The target is an aldo/keto reductase from Halobacteria, related to diketogulonate reductase.

Target sequence: MTELPPVGIGTWENTDPEACANAVQTALEMGYRHVDTADIYGNEEHVGAGIARADVDREAFVLASKAHTQATGLTYDAVIETAEQSLDRLGVDALDLFYVHWPTGEYDAEETLPAFDELVADGLIREVGVSNFTPELVEEAMDVLDAPLFANQVEMHPLLQQAELVAHAQAHDYYLVAYSPLARGDVFEVPELNEIADKHGVSEAQVSLAWLRSKDNVVAIPKATSRAHIEDNYASLDLELDEEDIATIDGIEREDRHLDFDTAPWN

Starting nanobody, numbered sequentially: EVQLVESGGGLVQPGRSLTLSCAASGSNLISAYFGWYRQAPGKQRELVAAIAFGLTSYADSVKGRFTISRDNAKNSIYLQMNSLRPEDTALYYCARETDDQDLPDYWGQGTQVTVSS

Here is the predicted structure of the unmutated complex.
Amino acid sequence: MTELPPVGIGTWENTDPEACANAVQTALEMGYRHVDTADIYGNEEHVGAGIARADVDREAFVLASKAHTQATGLTYDAVIETAEQSLDRLGVDALDLFYVHWPTGEYDAEETLPAFDELVADGLIREVGVSNFTPELVEEAMDVLDAPLFANQVEMHPLLQQAELVAHAQAHDYYLVAYSPLARGDVFEVPELNEIADKHGVSEAQVSLAWLRSKDNVVAIPKATSRAHIEDNYASLDLELDEEDIATIDGIEREDRHLDFDTAPWN
Amino acid sequence: EVQLVESGGGLVQPGRSLTLSCAASGSNLISAYFGWYRQAPGKQRELVAAIAFGLTSYADSVKGRFTISRDNAKNSIYLQMNSLRPEDTALYYCARETDDQDLPDYWGQGTQVTVSS
Repeated sequence: MTELPPVGIGTWENTDPEACANAVQTALEMGYRHVDTADIYGNEEHVGAGIARADVDREAFVLASKAHTQATGLTYDAVIETAEQSLDRLGVDALDLFYVHWPTGEYDAEETLPAFDELVADGLIREVGVSNFTPELVEEAMDVLDAPLFANQVEMHPLLQQAELVAHAQAHDYYLVAYSPLARGDVFEVPELNEIADKHGVSEAQVSLAWLRSKDNVVAIPKATSRAHIEDNYASLDLELDEEDIATIDGIEREDRHLDFDTAPWN
Repeated sequence: EVQLVESGGGLVQPGRSLTLSCAASGSNLISAYFGWYRQAPGKQRELVAAIAFGLTSYADSVKGRFTISRDNAKNSIYLQMNSLRPEDTALYYCARETDDQDLPDYWGQGTQVTVSS
């Protein structure tokens, strides 16, 4: 299995050409080896520009993108077209990881997923992922795909701990990729995280990312645009939470899901 | 550069309606997360409604009364507020973000909504 670096850079909403290219370049040159984008973000050409500027070989990192039902679509042909367009915008020959973005709209496991298998067979993508999938949907996808299911990307942070999906990912040997791992800034106002951050002399962002890393098969893709935040998120790799820290965060029972649309599969 | 300008606030009687608008410049993106937030006197700022990927979400206190929408041609986001109540009195902001360590990176100046008889 390709190893997925535990902290990547998320690029959702980073659509200014220079800001996006600079963030990606900065992250790669700092040591990030996992870059995440999507067809619907409207930033793939800017991510590609950042990659081209960075003094890091294309083969040294994982580049991921996604196919969205409201962009080109999720029919068999639309998935093929999306991958080709993403490769062109990114300026690369292949993606390391390509996701179904949401299991909504045109998504149909028996129509959509065979296109991902074709892309693997053609060498245009290396690994197949899904995003916003429940355990039942992941199992359906595994039954339909010829390729191994590599990852499920979901909202995950101390206020949405995803215990069921963590156990499922460990049992079925795929990565659970945490988006919005800082709860869109809410981690800075969580008392349990404030106390642990003070104890270690670090930010609550680092505490959240280190907690996620403490779970087998879990990796995170925080969004960041400033060098200071890119550095701070990366520094989480040096933080070692002790068992008491982890138990304290695990014990948070209150939940706050940020991307909770009415048509989401858990509703 | 992203700039957000809110308008449409005012003084209204309970049960009436208002439409807030937020003119966004610098980007015309269907996937961008935009939120309407409000801050009542003496309270913390709270998210009221959000739109991203053509999908919407609402705070429980406004479900069924408020509707968020987007007009991509005008690069504008709207909040239709029906059946207004005194507890909806607040300064309303539109906002978006690009960095997970910050609350929304881009804020408007705010537009006041006052609901009283």

All structures and effects on binding described here are computed predictions, untested by experiment.

## Step 1: Position 96

Replacing R with K at position 96, at the base of the binder's CDR3, is predicted to boost binding greatly. R96 hydrogen-bonds to the backbone of target E13, whereas K96 has no steady partner, so the benefit is probably indirect. Binder N28 gains contact with target T15, and CDR3 rearranges: binder D99 moves from target T225 and H229 to S180, R184 and K223, while binder D102 takes its former place. This variant becomes the template, the design on which further replacements are made.

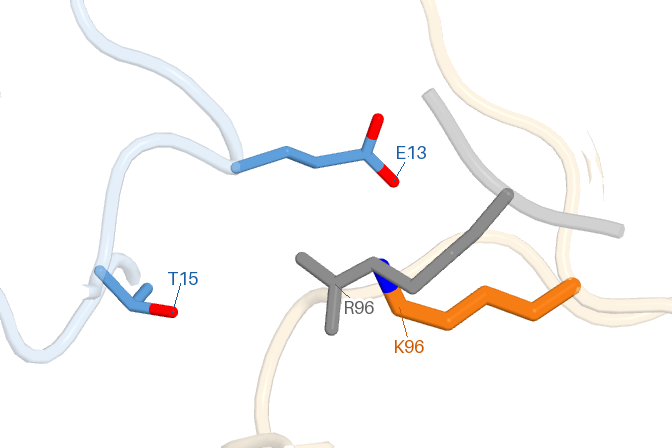
R to K at position 96 near target E13 and T15, with the old side chain gray, the new one orange and target residues blue. In every panel, a dashed line is a polar contact in that particular model; the text counts only contacts that most of the models share.

## Step 2: Positions 53, 55 and 57

Three CDR2 replacements, F to S at position 53, L to F at 55 and S to H at 57, are together predicted to be severely damaging. In the template, binder F53 rests against target W12, I40, Y41, H68 and H101, while binder L55 and S57 both meet target F261. The variant cannot be placed reliably and is discarded. Removing a ring from so aromatic a pocket is a plausible cause, though not an isolated one.

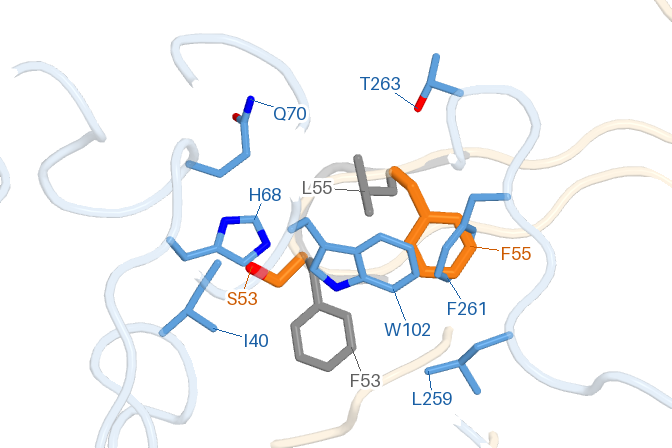
F to S at position 53 and L to F at 55, overlaid on the template's pose near target I40, H68, W102 and F261.

## Step 3: Positions 58, 102 and 103

Combining Y to A at position 58 in CDR2 with D to N at 102 and L to K at 103 in CDR3 is predicted to diminish binding sharply. Binder D102 hydrogen-bonds to target T225, S226 and H229, a network that neutral N102 gives up, and position 58 loses its backbone hydrogen bond to target D262. New salt bridges from binder K103 to target D186 and E189 apparently cannot compensate, and the template stands.

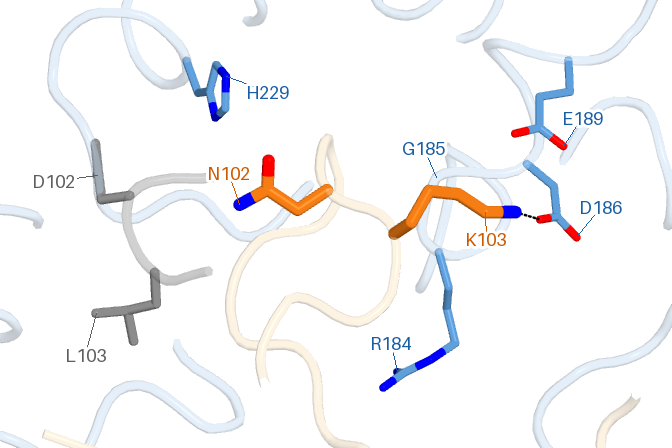
D to N at position 102 and L to K at 103 near target D186, E189 and H229, with the old binder overlaid on the new pose.

## Step 4: Position 99

D to E at position 99 in CDR3 is predicted to be advantageous. Both residues hydrogen-bond to target E13 and S180, but glutamate adds a bond to the S180 backbone and a salt bridge with target R184. Its extra methylene may give the carboxylate a more useful reach in this loop, although some CDR1 contacts lapse. E99 enters the template.

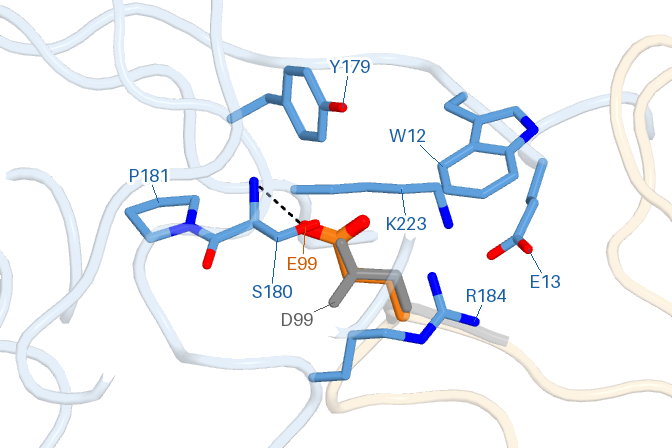
D to E at position 99, with target E13, S180, R184 and K223.

## Step 5: Position 53

F to L at position 53 in CDR2 is predicted to be tolerated, without gain. Leucine still lies against target W12, I40 and Y41 and keeps a backbone hydrogen bond to target H68, but no longer packs against that histidine or target H101. A sizeable hydrophobic side chain thus seems sufficient, even without a ring. The template keeps F53.

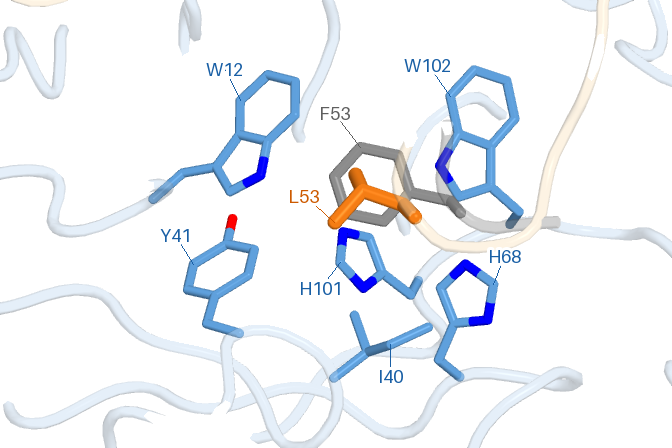
F to L at position 53, among target W12, I40, Y41, H68 and H101.

## Step 6: Positions 52, 55 and 100

A to L at position 52 and L to M at 55 in CDR2, with D to G at 100 in CDR3, are predicted to boost binding. Where binder A52 reaches only target F261, L52 also meets W12 and L259, and binder M55 retains target W102 and F261. Glycine surrenders the aspartate's salt bridge with target K223 and hydrogen bond to T225. Fuller hydrophobic packing or a more pliable loop may outweigh that loss, but their shares cannot be separated. All three replacements are carried forward.

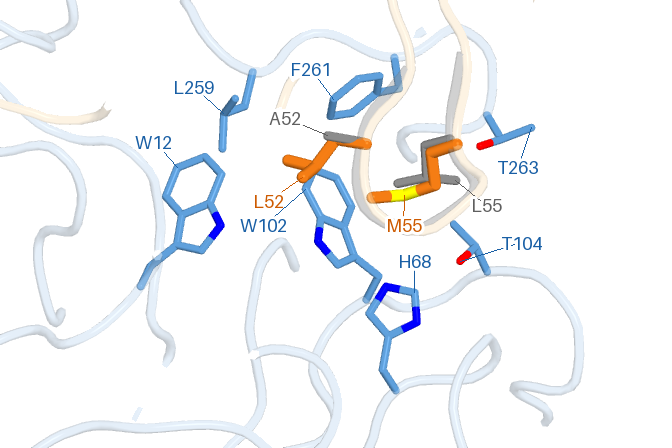
A to L at position 52 and L to M at 55, with target W12, W102, L259 and F261.

## Step 7: Position 99 revisited

The reversal, E to D at position 99, is predicted to leave binding about the same. Aspartate loses the contacts with target S180 and R184, but forms a salt bridge with K223 and a backbone hydrogen bond with G185. Glutamate's advantage in step 4 therefore appears to depend on context, perhaps because binder D100 no longer claims target K223. E99 stays in the template.

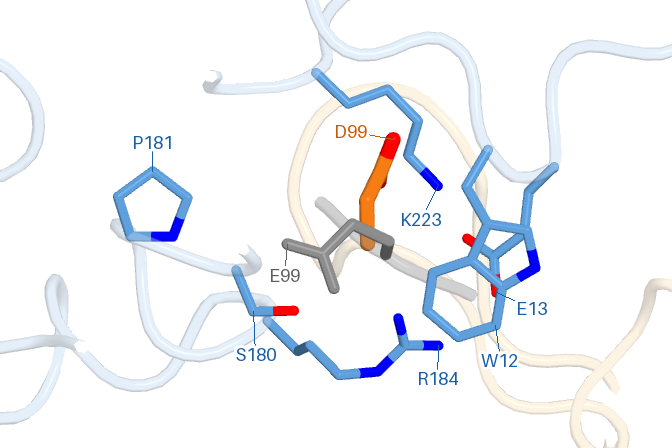
E to D at position 99, beside target E13, S180, R184 and K223.

## Step 8: Positions 52, 97 and 100

L to T at position 52 in CDR2, with E to R at 97 and G to W at 100 in CDR3, is predicted to be highly damaging and is not kept. No dependable bound structure emerges, so any explanation is tentative. Threonine offers less hydrophobic surface to target W12, L259 and F261, arginine could bring a like charge toward target R184, and tryptophan adds bulk where glycine only grazes that same residue.

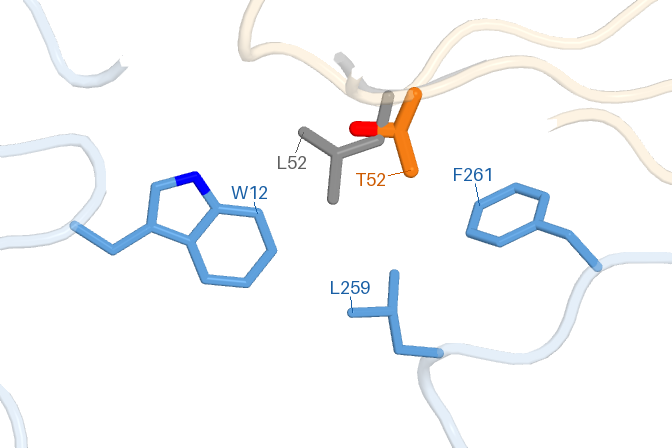
L to T at position 52, with target W12, L259 and F261.

## Step 9: Positions 52, 99 and 102

Together, L to I at position 52, E to M at 99 and D to E at 102 are predicted to diminish binding greatly, leaving the template unchanged. The variant's placement is too uncertain to assign contacts. Methionine cannot reproduce binder E99's salt bridge with target R184, and a longer acid may fit poorly against target T225, S226 and H229. Isoleucine's different branching could also disturb CDR2 packing.

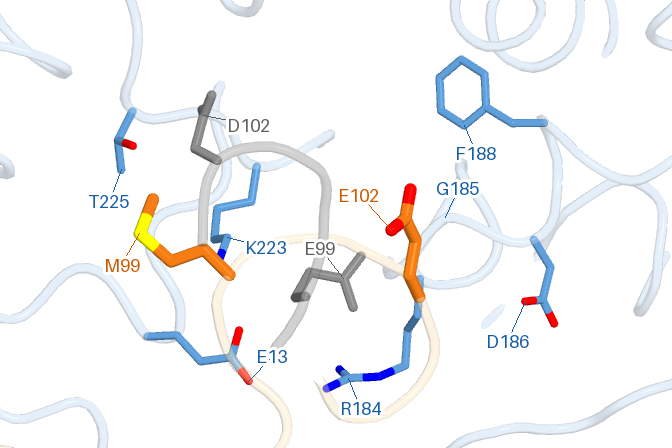
E to M at position 99 and D to E at 102, superposed on the template's pose near target E13, R184, K223 and T225.

## Step 10: Position 98

T to E at position 98 in CDR3 is predicted to be tolerated, with no net benefit. The backbone hydrogen bond to target R184 persists, and the new carboxylate pairs with target K223 but also approaches the negative E13. Attraction and repulsion may roughly cancel. The template retains T98.

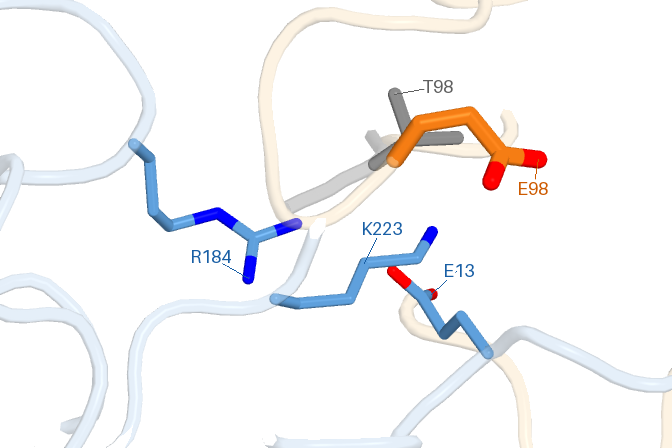
T to E at position 98, with target E13, R184 and K223.

## Step 11: Positions 55, 57 and 102

The set of M to V at position 55, S to K at 57 and D to Q at 102 is predicted to be strongly damaging and is dropped. Its modelled arrangement is unreliable. Valine may fall short of target W102 and F261, lysine may crowd F261, and glutamine removes the charge beside target T225, S226 and H229. As in steps 3 and 9, replacing binder D102 accompanies a large loss, but other replacements confound the comparison.

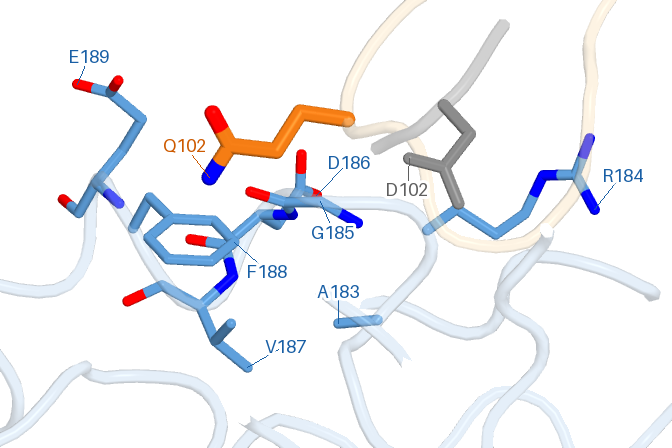
D to Q at position 102, overlaid on the template's pose near target R184, D186, F188 and E189.

## Step 12: Positions 58, 98 and 99

Y to F at position 58, T to V at 98 and E to N at 99 are jointly predicted to diminish binding. Either ring at 58 only brushes target D262, while binder V98 loses the backbone bond to target R184. Binder N99 still touches R184 but lacks glutamate's salt bridge and its hydrogen bonds to target E13, S180 and K223. Losing the acid is a likely contributor, and the template is retained.

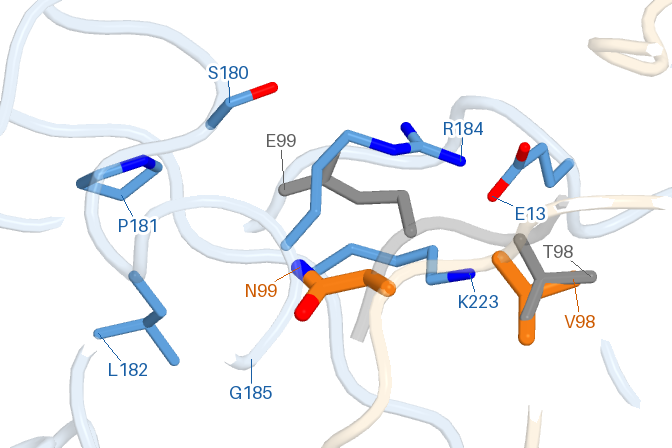
T to V at position 98 and E to N at 99, near target E13, S180, R184 and K223.

## Step 13: Position 56

In CDR2, T to M at position 56 is predicted to be neutral and is not adopted. Both residues bond to target D262 backbone to backbone, which probably explains why the side chain matters little.

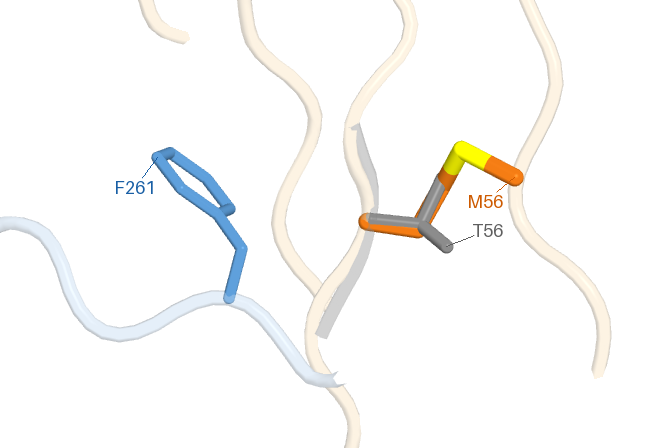
T to M at position 56, beside target F261.

## Step 14: Position 101

Q to L at position 101 in CDR3 is predicted to be tolerated, with binding essentially unchanged. Glutamine lies against target L182, F188 and H229, and leucine keeps the latter two, suggesting that packing matters more here than the amide. Binder E99 loses its salt bridge with target R184 at no evident net cost. The template keeps Q101.

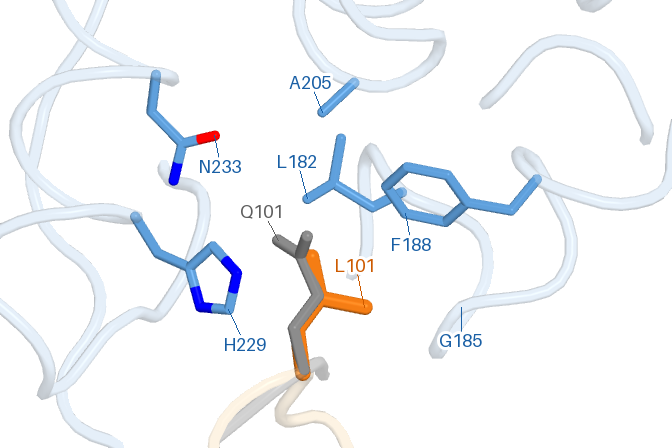
Q to L at position 101, with target L182, F188 and H229.

## Step 15: Position 101 revisited

Q to T at position 101 is predicted to be damaging. Threonine retains target F188 but loses both L182 and H229. Comparison with leucine suggests that this shorter, branched side chain cannot span the site, and it is not kept.

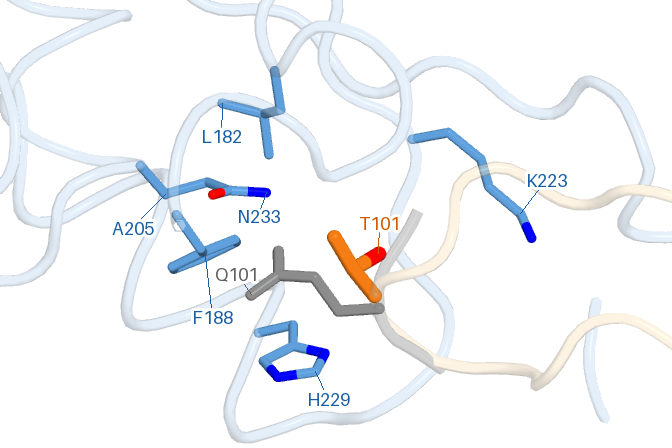
Q to T at position 101, near target L182, F188 and H229.

## The resulting design and the target's preferences

The best design is the template from step 6, which is predicted to bind far better than the starting nanobody, with a confidently modelled interface. It carries A to L at position 52, L to M at 55, R to K at 96, D to E at 99 and D to G at 100.

Final sequence: EVQLVESGGGLVQPGRSLTLSCAASGSNLISAYFGWYRQAPGKQRELVAAILFGMTSYADSVKGRFTISRDNAKNSIYLQMNSLRPEDTALYYCAKETEGQDLPDYWGQGTQVTVSS

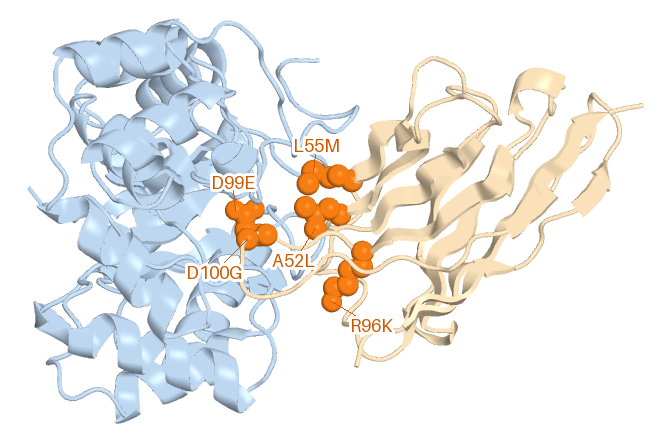
The final complex, with the target pale blue, the binder pale orange and side chains that differ from the start as orange spheres.

The predictions favor a hydrophobic CDR2: F or L at binder position 53 against target W12, I40 and Y41, and binder L52 and M55, introduced together with G100, around target F261. In CDR3, they favor K over R at 96, an acid at 99 near target R184 and K223, and enough length at 101, as in Q or L, to reach target F188 and H229. They also support keeping binder D102 against target T225, S226 and H229, although it is never replaced alone.

Nothing is predicted to be gained from M at binder position 56 or another acid at 98. The changes to avoid are shortening 101 to threonine and, on the less direct evidence of combined replacements, putting small polar residues at 52 or 53, removing the charge at 99 or 102, or introducing arginine at 97 with tryptophan at 100.